# A nanobody against an ApeI dehydratase-like domain

The target was an ApeI dehydratase-like domain-containing protein from Desulfobacterales.

Target sequence: MQEINKSMYDLSESPEGNITARFIFPPDFSGFKGHFPGRPVLPGVCKIQAVIAMIEKWHKKNVCLMEISMAKFFAPVCDNQEIIISSGKLDKVSDGTKIRASVTSGGKKIAELQLKLSVR

Starting nanobody, numbered sequentially: QVQLVESGGGVVQTGDSLMLSCTVSGHRRGYFYIGWFRQTPRKQREFVAAIENLDDETIYGNSVKGRFTVSRDNAKNMVYLRMNSLKPEDTAVYFCAVARRVTDDPDDEEEYDYWGQGTQVTVSS

Predicted structure:
Amino acid sequence: MQEINKSMYDLSESPEGNITARFIFPPDFSGFKGHFPGRPVLPGVCKIQAVIAMIEKWHKKNVCLMEISMAKFFAPVCDNQEIIISSGKLDKVSDGTKIRASVTSGGKKIAELQLKLSVR
Amino acid sequence: QVQLVESGGGVVQTGDSLMLSCTVSGHRRGYFYIGWFRQTPRKQREFVAAIENLDDETIYGNSVKGRFTVSRDNAKNMVYLRMNSLKPEDTAVYFCAVARRVTDDPDDEEEYDYWGQGTQVTVSS
């Protein structure tokens, strides 16, 4: 059972054709363990994992992360804080698709990502 | 913000067929499952069926498998429950519900955020 999926809500397609979902990570989410005592902060790797999980669920395909071409993190994410993830779709003809993704909360930037993903 | 209205309930005989409808409306949010549950007078809600929003994959409760079919019409924002070979034990109030969260447990009523008011189905001997 994939723990990140339990934090994913409102999976849908935006008018621009992007995949979008809301995420809320509860205090007992395993990614908060040791990060940090008394102040839960979602690790940057968990934001990348959330993008991948969203893409996998949308396409119903297993996805391999080939490359992190760019990752910019602007603000922390705490437990119970709602974030919105938006990303491009996998290319139907490509193995090794470049995907841009954004993470926002309350209209403010949390992260910007560029990932190279392949099916399998 | 999502509103669910069931219709199509009534009184039928054992062996009859009946089709329930659920109109899904309200503020646009994504959802992962639309489910049907039923409740008898003894106040235990039972999972009946669910349909996944992304690709119409369906899941059925054991007591209705092979007799009931869930489907939907996105153009009309409608979800349907076709009930064949009805039995007296199918007598219940039927509810449709929406789950916003991605889940592997569409049969768990706690996964569902919005519920309709229900429609009565009564199956006579």
């Amino acid at each position: 059972m994939q723990e990140i999926n339990k934090s994913m809500y409102d999976l849908s397609e935006s008018p621009e054709g992007n995949i979008t979902a809301r995420f809320i990570f509860p205090p007992d989410f395993s990614g908060f363990k040791g990060h940090f005592p008394g102040r839960p902060v979602l690790p940057g790797v968990c934001k990348i994992q959330a993008v991948i999980a969203m893409i996998e669920k949308w396409h119903k395909k297993n996805v391999c992360l080939m490359e992190i071409s760019m990752a910019k993190f602007f603000a922390p994410v705490c437990d119970n804080q709602e974030i919105i993830i938006s990303s491009g779709k996998l290319d139907k003809v490509s193995d090794g698709t470049k995907i841009r993704a954004s993470v926002t909360s309350g209209g403010k930037k949390i992260a910007e990502l560029q990932l190279k993903l392949s099916v399998r | 913000q999502v509103q669910l209205v069931e219709s199509g309930g009534g009184v039928v005989q054992t062996g009859d067929s009946l089709m329930l409808s659920c109109t899904v409306s309200g503020h646009r949010r994504g959802y992962f499952y639309i489910g049907w549950f039923r409740q008898t007078p003894r106040k235990q809600r039972e999972f009946v069926a669910a349909i996944e929003n992304l690709d119409d994959e369906t899941i059925y409760g054991n007591s209705v498998k092979g007799r009931f079919t869930v489907s939907r019409d996105n153009a009309k924002n409608m979800v349907y429950l076709r009930m064949n070979s009805l039995k007296p034990e199918d007598t219940a109030v039927y509810f449709c519900a929406v789950a916003r969260r991605v889940t592997d447990d569409p049969d768990d009523e706690e996964e569902y955020d919005y519920w309709g008011q229900g429609t009565q189905v009564t199956v006579s001997s």

Every structure here, and every effect on binding, was computed rather than measured.

## The three binding loops

We began in the binder's CDR3 with R100->E, and predicted binding worsened sharply. The arginine had held the target's D10 through a salt bridge and a hydrogen bond between backbones. With glutamate, no reliable pose emerged, plausibly because an acid now faced an acid. The starting design remained our incumbent, the best so far.

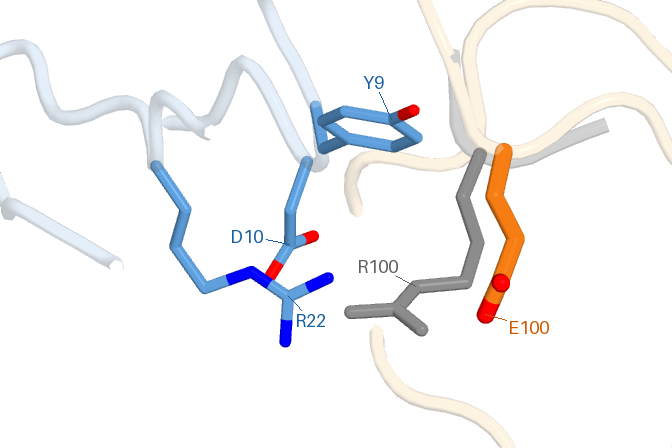
R100->E beside target Y9, D10 and R22, with the old side chain gray, the new one orange and the target's residues blue. Dashes in these pictures mark polar contacts in a single prediction; the discussion ignores those that don't recur across predictions.

The next step, G30->I in CDR1, was predicted to be very harmful. The glycine had only grazed the target's L11 and S12, yet the isoleucine variant could not be placed with confidence. Perhaps the loop needed glycine's small size or backbone freedom. We kept the glycine.

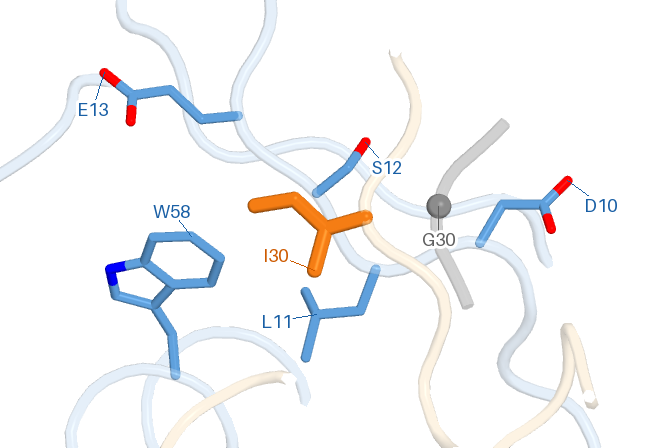
G30->I beside target D10 to E13 and W58.

Once L54->V was made in CDR2, the binder was expected to grip more loosely than the incumbent. Valine still rested against the target's W58, as leucine had, but the binder's R101 lost its hydrogen bond to the backbone of target K6. The shorter side chain may have shifted how the nanobody sat. Leucine stayed.

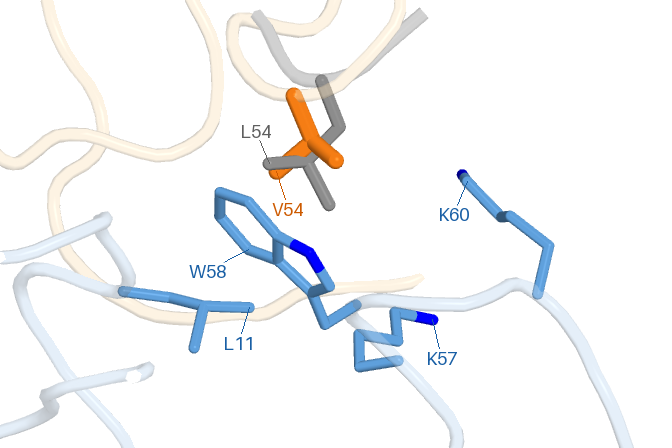
L54->V beside target L11, K57, W58 and K60.

Back in CDR1, modelled binding worsened with G30->R. Glycine's light touch on target L11 and S12 again gave way to an uncertain pose. Arginine cost less than isoleucine had, possibly because a flexible chain is easier to accommodate than one branched near the backbone, but neither was kept.

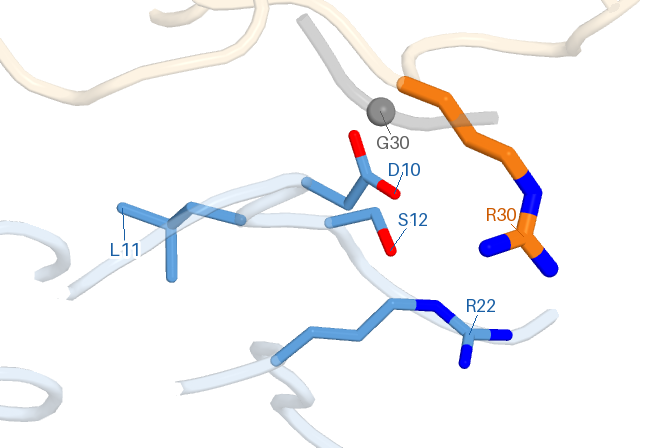
G30->R beside target D10, L11, S12 and R22.

For predicted binding, the nearby change F32->Y was inconsequential. Neither ring made lasting contact with the target, so the added hydroxyl had no evident partner there. The binder's R28 did gain a hydrogen bond to target S12, but the incumbent stood.

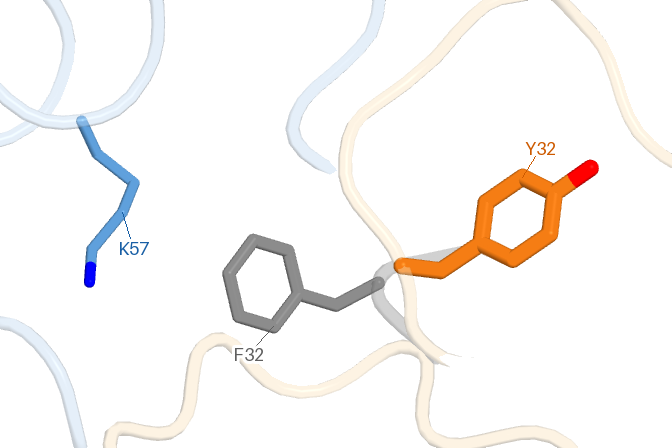
F32->Y shown with target K57.

## CDR3 and the target's N-terminal stretch

With D104->R in place, the binder was expected to hold on far more loosely. The aspartate had merely brushed the target's K57, and the arginine variant found no convincing pose. Bringing a positive charge near that lysine may have caused repulsion, and the extra bulk may have added to it. The change was dropped.

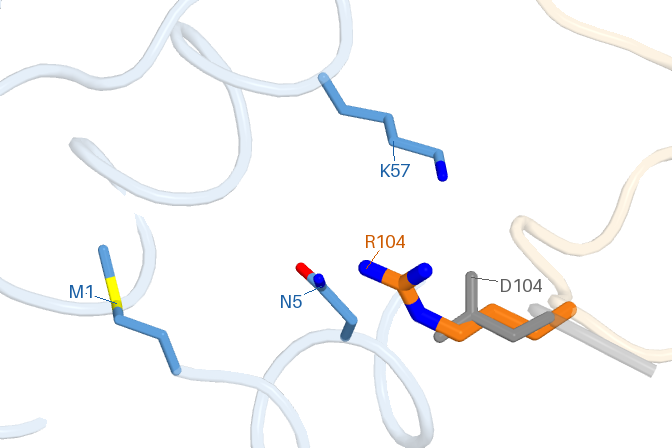
D104->R beside target M1, N5 and K57.

Computed binding fell steeply with V102->D. The valine had nestled against the target's N5, M8 and K57 while its backbone hydrogen-bonded to that of M8. Aspartate left the complex without a dependable arrangement. Methionine and the stem of lysine offer greasy surfaces, where burying a carboxylate would probably be costly. Valine stayed.

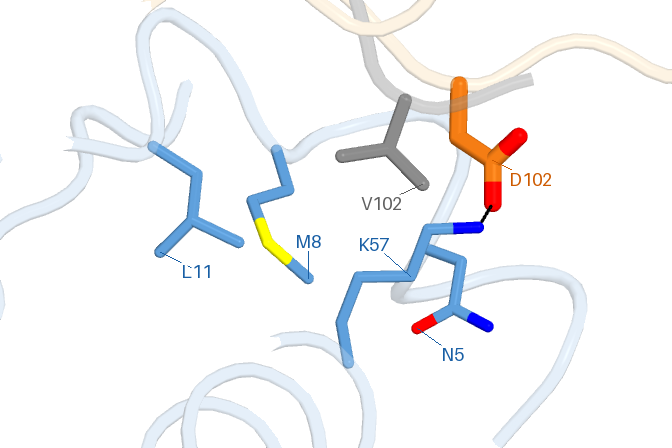
V102->D beside target N5, M8, L11 and K57.

Next door, R101->D was very harmful to modelled binding. The arginine had lain against the target's Y9 and hydrogen-bonded to the backbone of target K6. Aspartate, which gave no trustworthy pose, presumably lacked both the reach and the hydrogen-bond donors for that job. We set it aside.

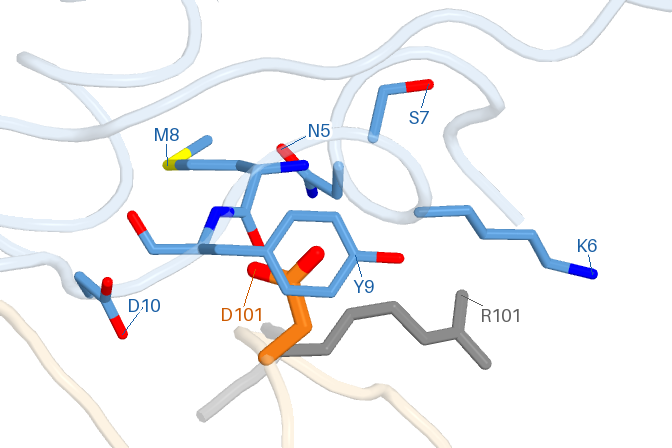
R101->D laid onto the earlier design's pose, beside target N5 to D10.

Once R101->M was made instead, the predicted grip was again far looser than the incumbent's. Methionine is long and flexible, yet this variant could not be confidently positioned either. That suggested length alone was insufficient beside target K6 and Y9, and that arginine's charged, hydrogen-bonding tip mattered. Arginine was retained.

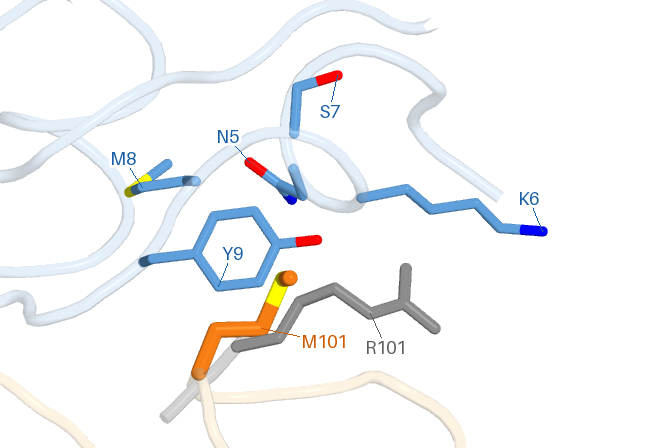
R101->M laid onto the earlier design's pose, beside target N5 to Y9.

Predicted binding worsened with R100->W. Tryptophan could not reproduce arginine's salt bridge to target D10, and the pose became uncertain. The penalty was smaller than with glutamate, which fitted a simple reading: opposite this aspartate, positive did best, neutral worse and negative worst. The starting design was still the incumbent.

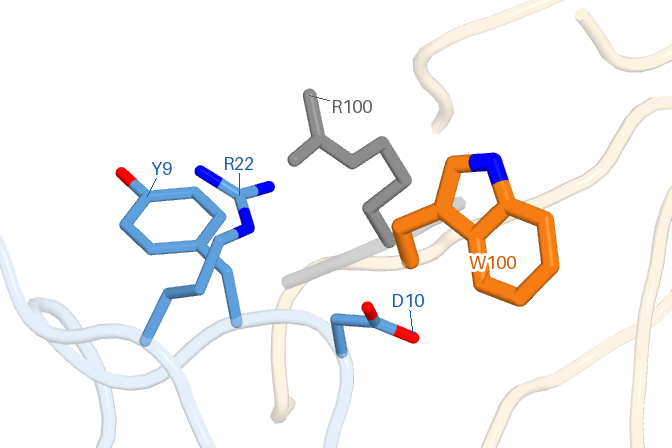
R100->W beside target Y9, D10 and R22.

## The bases of CDR1 and CDR3

For binding to the target, Y33->W in CDR1 was predicted to be beneficial. Neither tyrosine nor tryptophan touched the target consistently, but the binder's R100 gained packing against target D10. The larger ring may have supported CDR3 from within the nanobody, although the contacts did not establish that. This design became the incumbent.

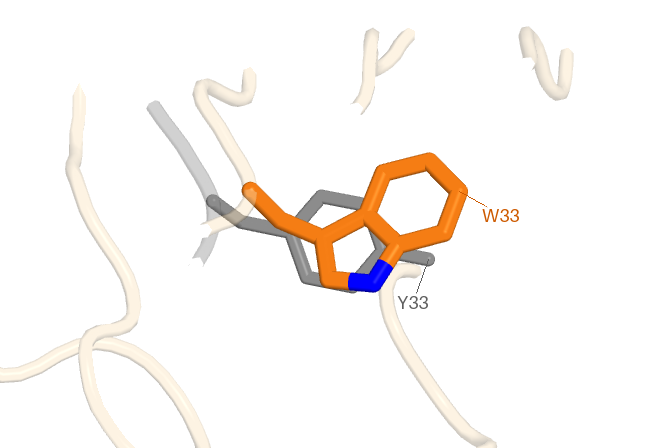
Y33->W, with no target residue close enough to be drawn.

Once A99->N was added in CDR3, the binder was expected to grip more tightly than that new incumbent. Again, neither the old nor the new residue had a steady partner on the target. The neighbouring binder residue R100 now leaned on target Y9, while the binder's D104 lost a hydrogen bond to target Q2. Asparagine may have adjusted the loop's shape. We carried it forward together with W33.

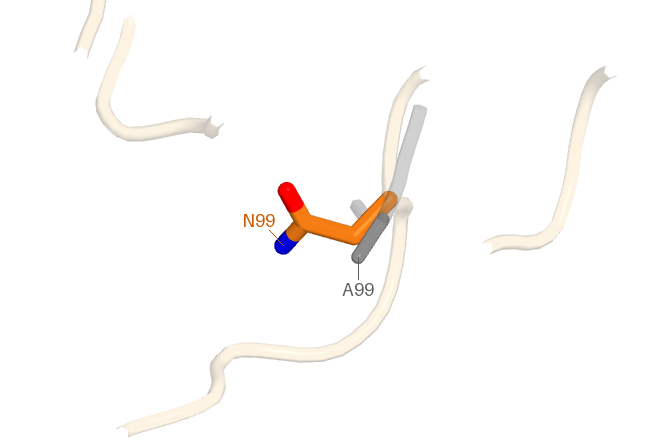
A99->N, with no target residue near enough to appear.

## Around the target's K57, W58 and K60

On that background, predicted binding held with D104->A. In the incumbent, the aspartate formed a salt bridge with target K57, whereas alanine made no persistent contact. The binder also lost the bridge from its E52 to target K60, and the packing of its R101 against target K6 and Y9. In exchange, its R28, V102 and T103 settled against target P15, L11 and K6, respectively. Gains and losses apparently balanced, hinting that the earlier trouble at this position came from adding arginine more than from losing the acid. The incumbent stayed.

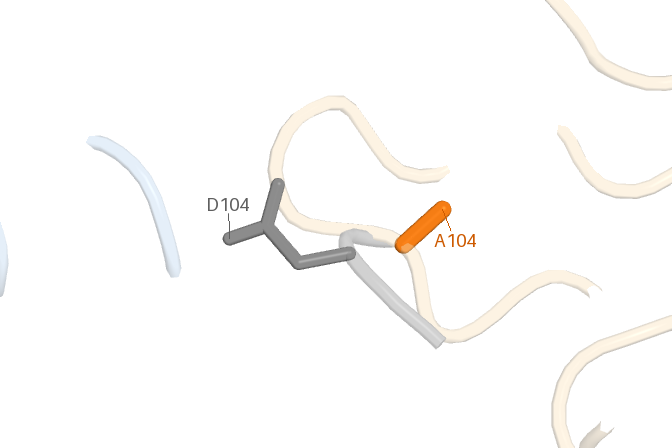
D104->A, with the old binder laid onto the new pose and no target residue close enough to be drawn.

In CDR2, L54->P was computed to be very harmful. Leucine's contact with target W58 disappeared, and proline made no steady one of its own. The binder's R29 no longer sat near the like-charged target K89, but that did not compensate. Together with the valine result, this suggested that leucine's reach suited the tryptophan, and proline may also have distorted the loop. We kept leucine.

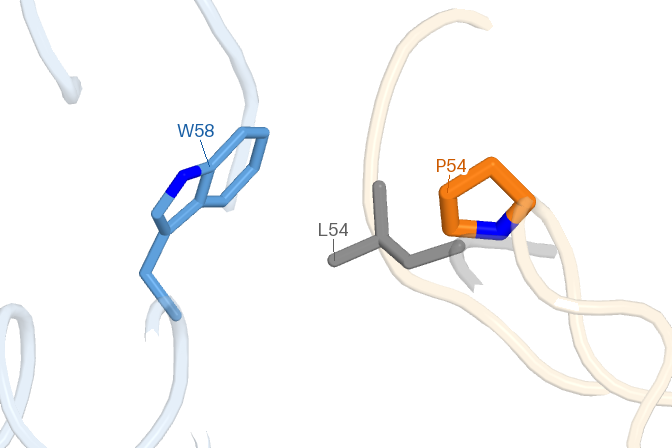
L54->P beside target W58.

After E52->D, the binder was expected to grip more loosely than the incumbent. Both acids formed a salt bridge with target K60, and the close approach of binder R29 to target K89 was again relieved. The contacts therefore did not explain the loss, and glutamate stayed.

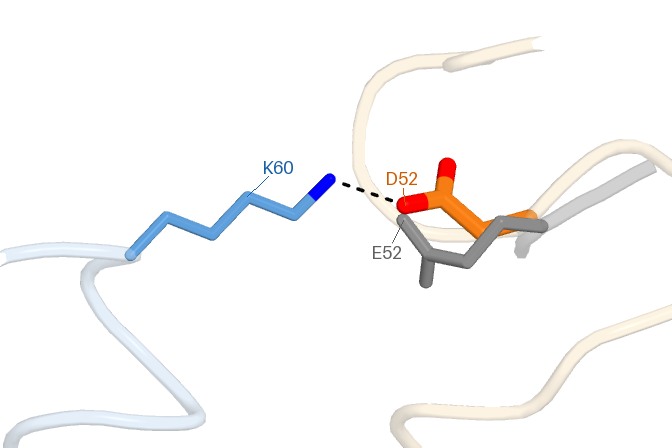
E52->D beside target K60.

## CDR3 beside the target's M8 and Y9

Modelled binding worsened with R101->T. In the incumbent, arginine packed against target K6 and Y9, whereas threonine only skimmed those residues and M8. It was probably too short to cover that surface and, like aspartate and methionine, it lacked arginine's positive tip. It was not carried forward.

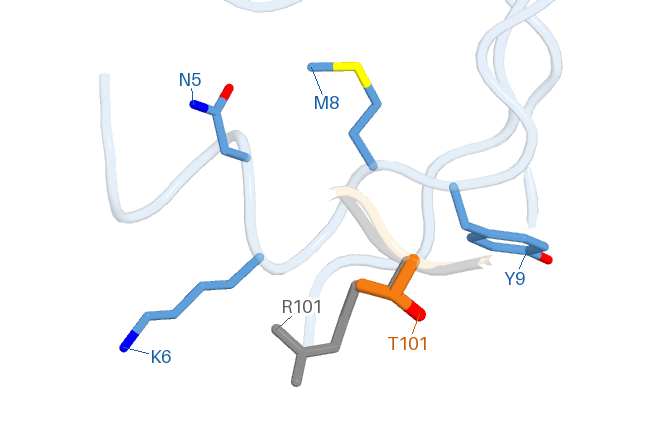
R101->T beside target N5, K6, M8 and Y9.

For predicted binding, V102->A made little difference. Alanine preserved both the packing and the backbone hydrogen bond with target M8, and traded packing against target K57 for a backbone hydrogen bond to it. The binder's T103 gained contact with target K6, and its R29 no longer lay close to target K89, but its R100 and R101 stopped packing against target Y9 and K6, respectively. The site seemed to accept a smaller nonpolar residue, though it had not accepted an acid. The incumbent stood.

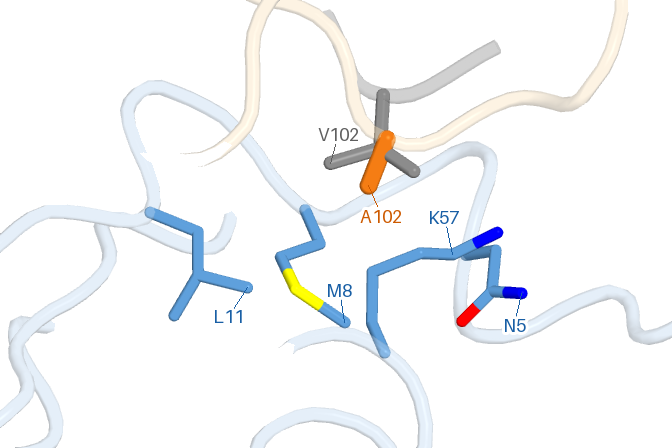
V102->A beside target N5, M8, L11 and K57.

## The whole interface

The best design carried Y33->W + A99->N. It was predicted to bind far better than the starting nanobody, with moderate confidence in the modelled interface.

Final sequence: QVQLVESGGGVVQTGDSLMLSCTVSGHRRGYFWIGWFRQTPRKQREFVAAIENLDDETIYGNSVKGRFTVSRDNAKNMVYLRMNSLKPEDTAVYFCAVNRRVTDDPDDEEEYDYWGQGTQVTVSS

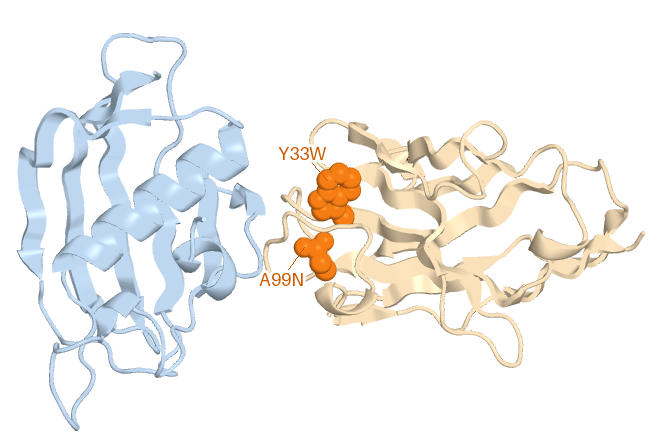
The final complex, with the target pale blue, the binder pale orange and the side chains from Y33->W + A99->N as orange spheres.

So what did this target want from a binder? In CDR3, the predictions favored arginine at 100 against target Y9 and D10, arginine at 101 against target K6 and Y9, and a small nonpolar residue, valine or alanine, at 102 against target M8. Backbone hydrogen bonds to target M8 and D10 tied that segment down. The salt bridge from binder D104 to target K57 appeared dispensable.

In CDR2, they favored leucine at 54 against target W58, and glutamate over aspartate at 52, which joined the binder's D55 in pairing with target K60. In CDR1, they favored glycine at 30. Around it, binder R28 hydrogen-bonded to target S12 and T20, binder R29 paired with target E13, and binder Y31 lay against target L11, K57 and K60, although no step tested those positions. The improvements came from tryptophan at 33 and asparagine at 99, apparently acting indirectly.

The predictions argued against acids at binder positions 100 to 102, the neutral replacements tried for either arginine there, bulk at 30, valine or proline at 54, and arginine at 104.